# Edits to a helical minibinder against a Bacteroidota immunity protein

The target is a contact-dependent growth inhibition system immunity protein from Bacteroidota.

Target sequence: MRLEPNWKFKNLDNLEKTNWAEPPFGSKLVQTIHKLRKVPLNEFEVEDMRIMIGQNISLKFLIPLAIEQLQIDLFVDGDLFEGDLLQAVLEVDDSFWMD

Starting binder: SKKEKRRKLDEELIKSIKKVRKQYKEIIKMLRSGDKSEKKKYKKLVKQFKKDLKELLKLIEEFLEAQ

In silico complex, binder last:
Amino acid sequence: MRLEPNWKFKNLDNLEKTNWAEPPFGSKLVQTIHKLRKVPLNEFEVEDMRIMIGQNISLKFLIPLAIEQLQIDLFVDGDLFEGDLLQAVLEVDDSFWMD
Amino acid sequence: SKKEKRRKLDEELIKSIKKVRKQYKEIIKMLRSGDKSEKKKYKKLVKQFKKDLKELLKLIEEFLEAQ
Repeated sequence: MRLEPNWKFKNLDNLEKTNWAEPPFGSKLVQTIHKLRKVPLNEFEVEDMRIMIGQNISLKFLIPLAIEQLQIDLFVDGDLFEGDLLQAVLEVDDSFWMD
Repeated sequence: SKKEKRRKLDEELIKSIKKVRKQYKEIIKMLRSGDKSEKKKYKKLVKQFKKDLKELLKLIEEFLEAQ
């Protein structure tokens, strides 16, 4: 996967050429996921990465982003516990790594 | 062939992921048990885990570049 030069200044809807419509209802998790679709990737916090990766969303962009953070701090934490980003990456559906 | 090399890389990546997952689960299990008599065994496992994890990150980078 070759990423365009300025991909981190763009949001996921832009990068994937989608427009995730706001749901008429949804849990806090669903609301957060839809909000994060509109956030430029360079503004993602570790918790934002953990949430989206945990749902197997946009892995082609978010795995490279998460790997950068893990190279700085293997056990970086979002809001849950030390190493929770690492756990999310390790638990990604096997299909992503096989295809 | 190029296709065969990519297939071997994918297989190596999956094996590494499974190994690191198992190590991580074992480390968490030892932490939750609170059994201090295995402190030396725990330190050895954490050291091996960190080594294998660094190798896994390299394999992931290679996977991402090959895509």

All structures and outcomes here are computed predictions, and none is an experimental measurement.

1. E61L changes a glutamate on the binder's second helix that hydrogen bonds to Q71 of the target. The mutant ranks higher than the starting design and becomes the incumbent. Leucine gives up the hydrogen bond and settles against target I67. A polar bond near solvent often earns little because water competes for both partners, so covering a hydrophobic side chain is probably the better use of this position.

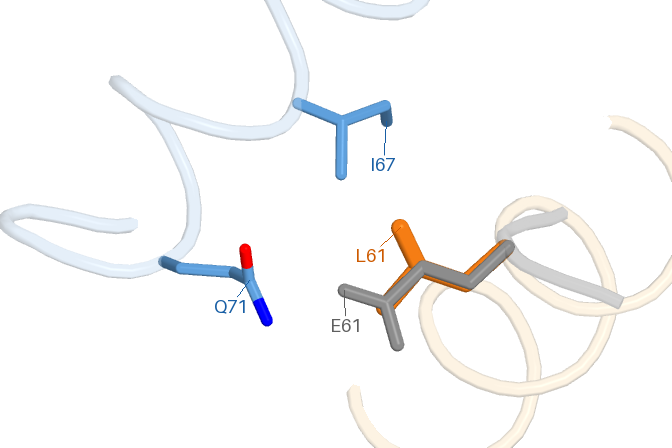
The E61L edit beside target I67 and Q71, with the old side chain in gray, the new one in orange and target residues in blue. Here and below, any dashes link polar atoms that lie close in one sampled model; the text counts only contacts that most of the models share.

2. F63I replaces a phenylalanine on the same helix that rests against the target's aromatic pair, F96 and W97. This mutant ranks far lower, and the model can no longer place the binder with confidence, so there are no new contacts to read. Isoleucine is still hydrophobic, but it is shorter and branches close to the backbone. It likely cannot supply the broad, flat face that a ring offers these neighbors.

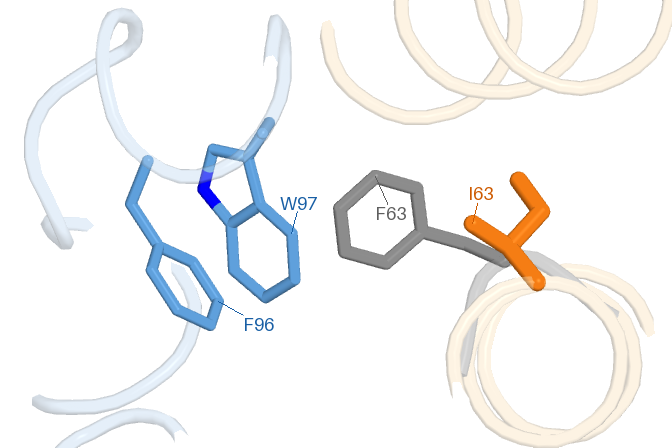
Binder edit F63I with target F96 and W97.

3. I17F moves to the binder's first helix, where the isoleucine lies against target W97. The ranking falls far below the incumbent's, and the predicted binding mode is unreliable. Crowding is a plausible cause: if isoleucine already fills the space beside the tryptophan, a rigid, longer ring would push the helix away.

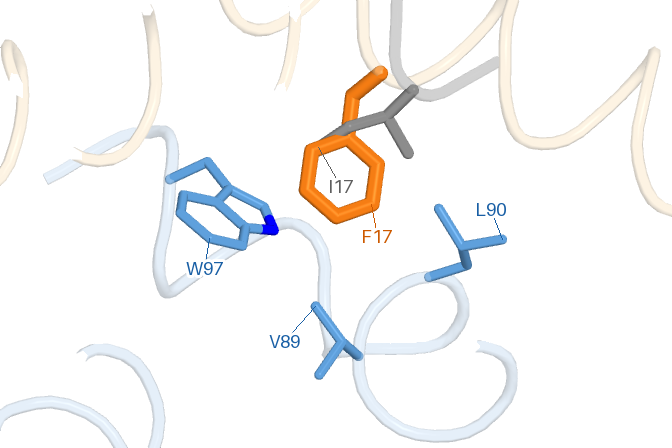
Position 17 of the binder, edited by I17F, near target V89, L90 and W97.

4. K50S shortens a lysine on the second helix that leans on target F75. The mutant ranks lower. Serine makes no lasting contact with the target, and farther along the helix binder L57 loses touch with target L70. Lysine carries a long hydrocarbon stem beneath its charge, and that stem probably provides cover for F75 that serine cannot.

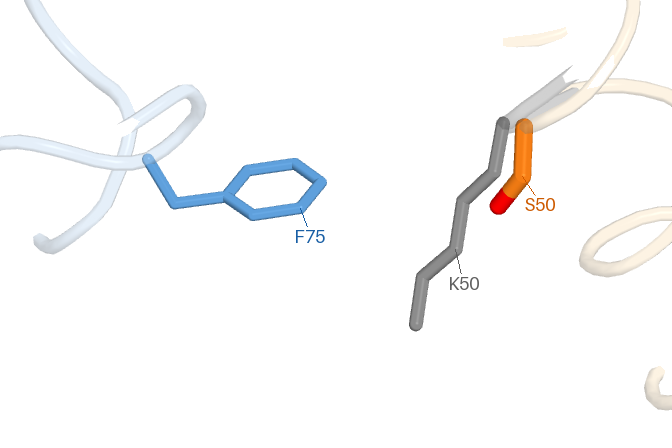
The K50S edit next to target F75.

5. L61G removes the side chain of the leucine introduced earlier, which contacts target I67. It ranks lower, so L61 stays. Glycine has nothing with which to reach the target, and its flexibility also tends to destabilize a helix. With leucine ahead of both glutamate and glycine, the simplest reading is that the position wants a helix-friendly hydrophobic side chain.

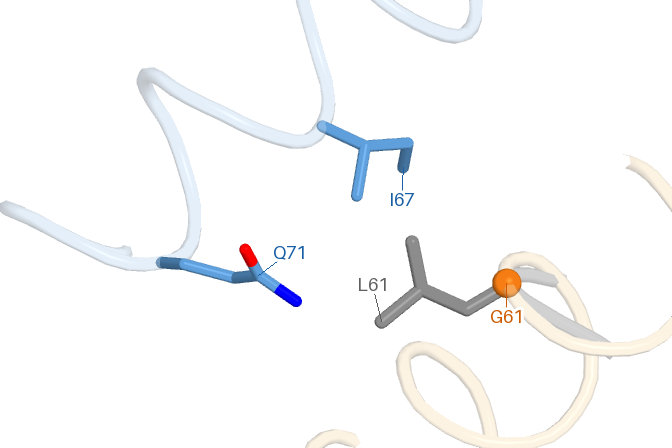
Binder edit L61G with target I67 and Q71.

6. R21Q alters an arginine on the first helix that hydrogen bonds to the target backbone at L90 and V92, lies along the L90 side chain and forms a salt bridge with target D94. The result ranks lower than the incumbent. Glutamine retains only the backbone bond to L90. Being shorter and neutral, it apparently cannot stand in for a guanidinium group that serves backbone carbonyls and a carboxylate at once.

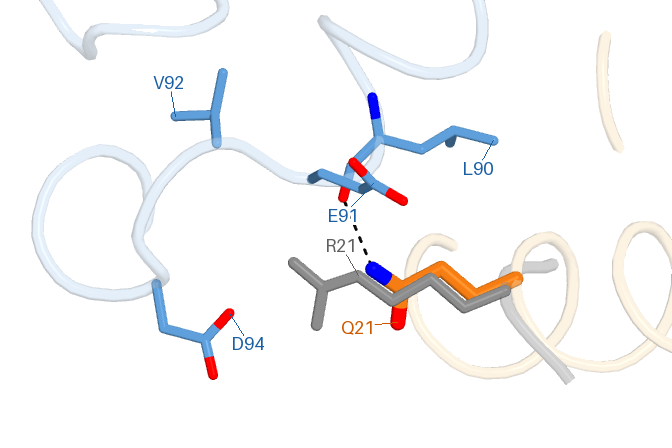
The R21Q edit among target L90, E91, V92 and D94.

7. F63E returns to the binder phenylalanine that meets target F96 and W97. This mutant ranks far lower, with no trustworthy model of the complex. A carboxylate would be costly to strip of water against these rings. Since isoleucine fares badly too, the requirement seems to go beyond hydrophobicity to the size or shape of the aromatic side chain.

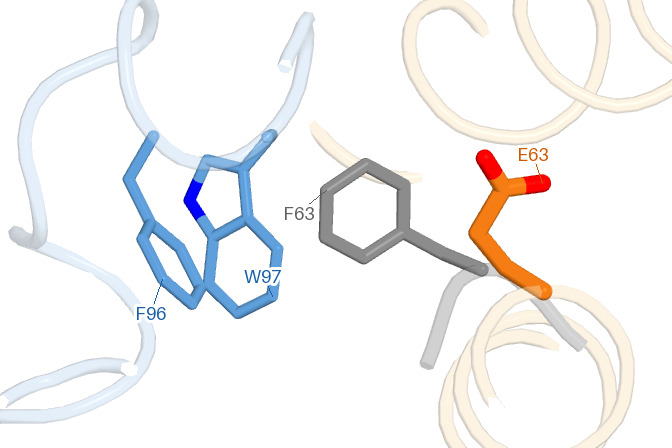
Binder edit F63E facing target F96 and W97.

8. L13V+F49M+L64I changes three hydrophobic binder residues: L13 touches target W97, F49 touches target F75, and L64 touches target I63 and P64. Together the edits rank lower. V13 still reaches W97, M49 meets both L74 and F75, and I64 keeps P64 but loses I63. The surrounding contacts shift too. Binder Y24, V46 and K50 pick up target L86, F75 and L74 respectively, while binder K50, L53 and L57 let go of F75, L86 and L70. The second helix may be seated less well, but no single edit can be blamed.

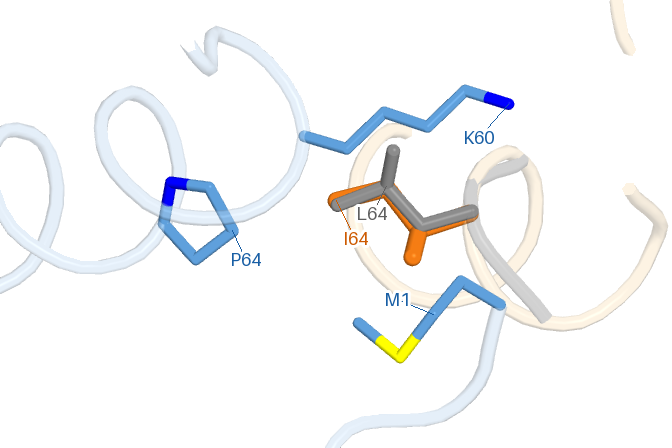
The L64I edit near target M1, K60 and P64, with the old binder laid onto the new pose.

9. Q67R changes the binder's last residue, which in the incumbent only grazes target D99. The ranking is essentially unchanged, and the edit is not kept. Arginine lies against target M1 and shares a backbone-to-backbone hydrogen bond with it, as the glutamine does in the starting design. Such a bond needs no particular side chain, and no salt bridge to D99 appears, which may explain the indifference.

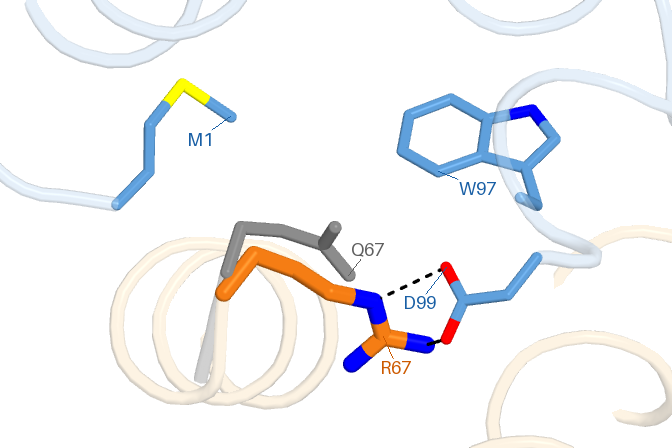
Binder edit Q67R with target M1, W97 and D99.

10. L13W puts a tryptophan in place of the binder leucine that sits against target W97. The mutant ranks far lower, and its docking becomes uncertain. As with I17F, the likely trouble is too much bulk where the first helix passes close to W97. An aromatic residue on the target does not guarantee room for an aromatic partner.

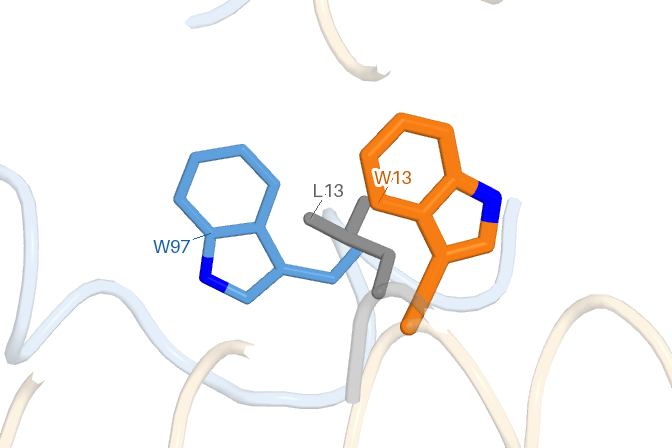
The L13W edit beside target W97.

11. D10Q replaces an aspartate on the first helix that makes only glancing contact with target W97 and M98. It ranks far higher and takes over as the incumbent. Glutamine hydrogen bonds to the backbone of both residues and lies against the M98 side chain. Elsewhere, binder K50 gains target L74, binder L57 gains target I67, and contact with target F96 passes from binder F63 to L64. Glutamine is longer than aspartate, and its amide can donate hydrogen bonds to carbonyls, which a carboxylate cannot. That probably accounts for the gain, perhaps helped by removing a negative charge near target D99.

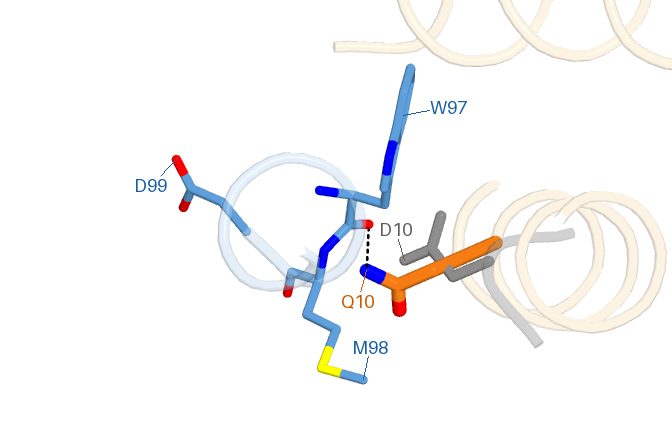
Binder edit D10Q with target W97, M98 and D99.

12. R21E reverses the charge of the binder arginine that bonds to the backbone of target L90 and V92 and pairs with D94. The mutant ranks far lower than the new incumbent. Glutamate makes none of those interactions and sits close to the like charge of target E91. Binder Y24, K50 and L57 lose target L90, L74 and I67 respectively, although L57 picks up L74. A plain drop with glutamine and a large one with glutamate suggest that this acidic patch wants a positively charged hydrogen bond donor.

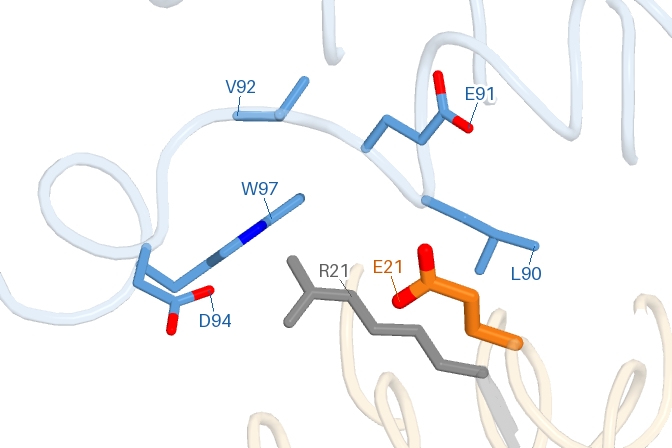
The R21E edit among target L90, E91, V92, D94 and W97.

13. K39V+L53V+L57F falls entirely on the binder's second helix. K39 has no persistent partner on the target, L53 touches target L74 and L86, and L57 touches target I67 and L70. The combination ranks higher, and all three edits pass into the incumbent. V39 remains out of contact and V53 just brushes L74, whereas F57 spans I67, L70, L74 and L86. Binder K54 loses target L74, and binder Q67 no longer rests against target M1. The ring may be taking over space vacated by the smaller residue one turn away, though these edits are not tested separately and the credit cannot be divided.

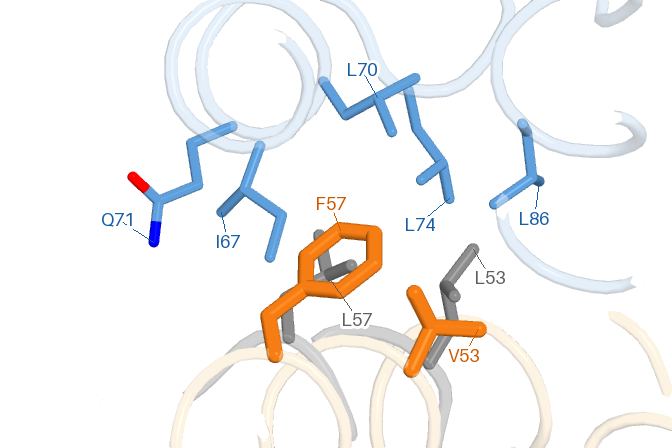
Binder edits L57F and L53V with target I67, L70, Q71, L74 and L86.

14. S16A changes a serine on the first helix that has no regular contact with the target. The mutant ranks about level with the incumbent, which stays. Alanine does not engage the target either. It generally favors a helix more than serine does, but any such benefit goes unseen here.

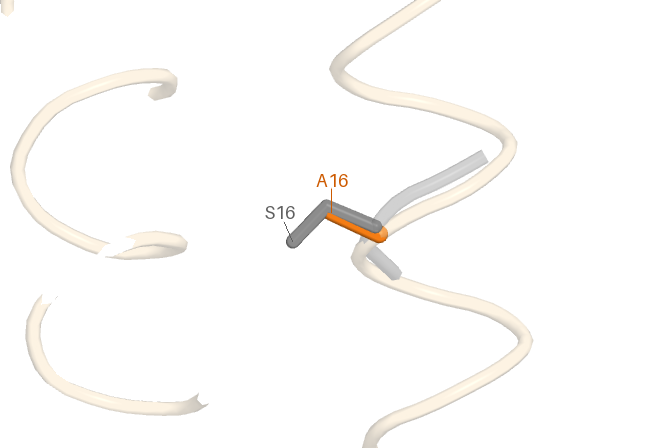
The S16A edit, with no target residue close enough to be drawn.

15. L13V+I14L+V53A edits binder residues that touch target W97, touch target M98 and skim target L74, respectively. There is no real change in rank, and the edits are set aside. V13 keeps W97, L14 meets both W97 and M98, and A53 contacts L74. These positions appear to accept modest aliphatic changes, although opposing effects could cancel. The result also hints that L13V is not the main cause of the drop in mutant 8, with the caveat that the background differs.

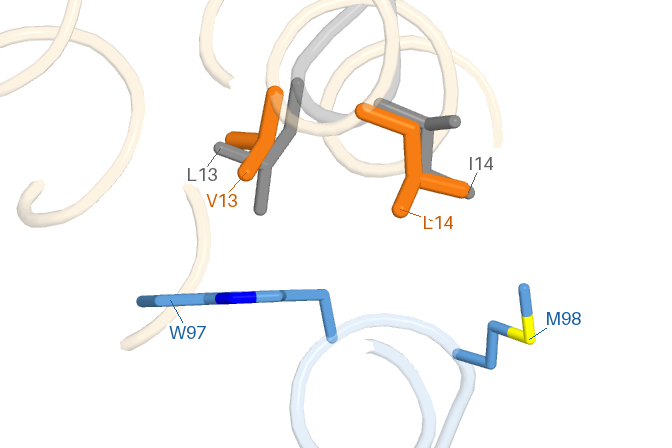
Binder edits I14L and L13V beside target W97 and M98.

16. I14L now comes alone, replacing the binder isoleucine that rests on target M98. It ranks much the same as the incumbent and is not adopted. Leucine makes only light contact with W97 and M98. The two side chains are the same size, and where they branch seems to matter little at this position.

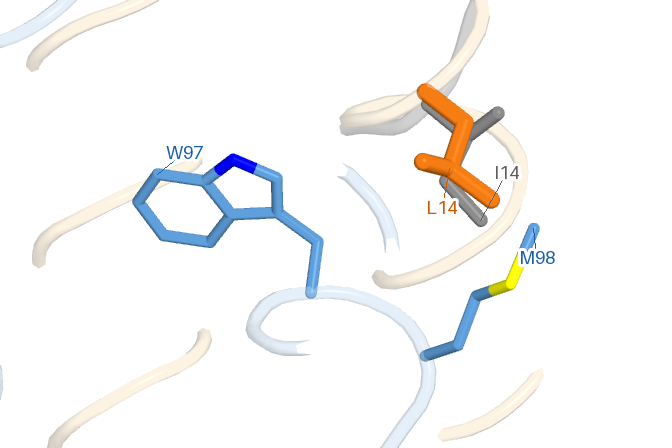
The I14L edit with target W97 and M98.

The best design overall is mutant 13, which carries D10Q+K39V+L53V+L57F+E61L. It ranks far higher than the starting design, and its interface is predicted with confidence.

Final binder: SKKEKRRKLQEELIKSIKKVRKQYKEIIKMLRSGDKSEVKKYKKLVKQFKKDVKELFKLILEFLEAQ

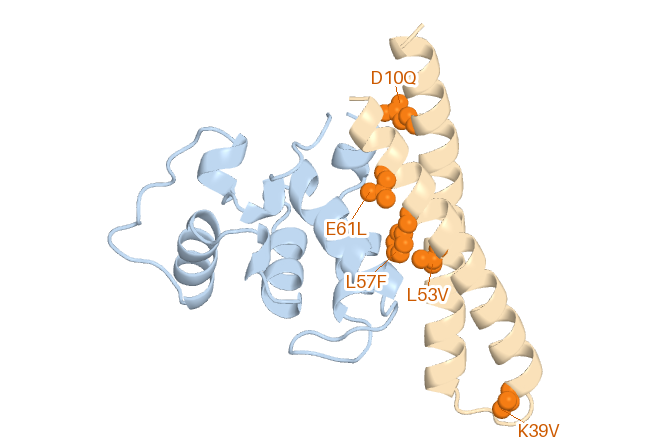
The whole final complex, with the target in pale blue, the binder in pale orange and the side chains that differ from the start as orange spheres.

The predictions favor a binder that fits closely around target W97, using L13 and I17 from the first helix and I60 and F63 from the second. Positions 13 and 17 do best with aliphatic side chains, while 63 favors its phenylalanine over both the branched and the acidic replacement. Next door, position 14 takes isoleucine or leucine near target M98.

They also favor hydrophobic cover along the target surface formed by I67, L70, L74, F75 and L86. The best design supplies it with F49, F57 beside a smaller V53, and L61, while binder L64 covers target I63, P64 and F96. The polar anchors on the first helix are long hydrogen bond donors: Q10 for the target backbone at W97 and M98, and R21 for the backbone at L90 and V92 and the charge of D94. Binder R6 and Y24 add modelled bonds to the D99 backbone and to Q87, though neither position is varied.

The changes to avoid, by these predictions, are large rings at binder positions 13 and 17, loss of the ring at 63, a neutral or especially an acidic residue at 21, and cutting back the side chains at 50 and 61. The edits tried at 16 and 67 make little predicted difference.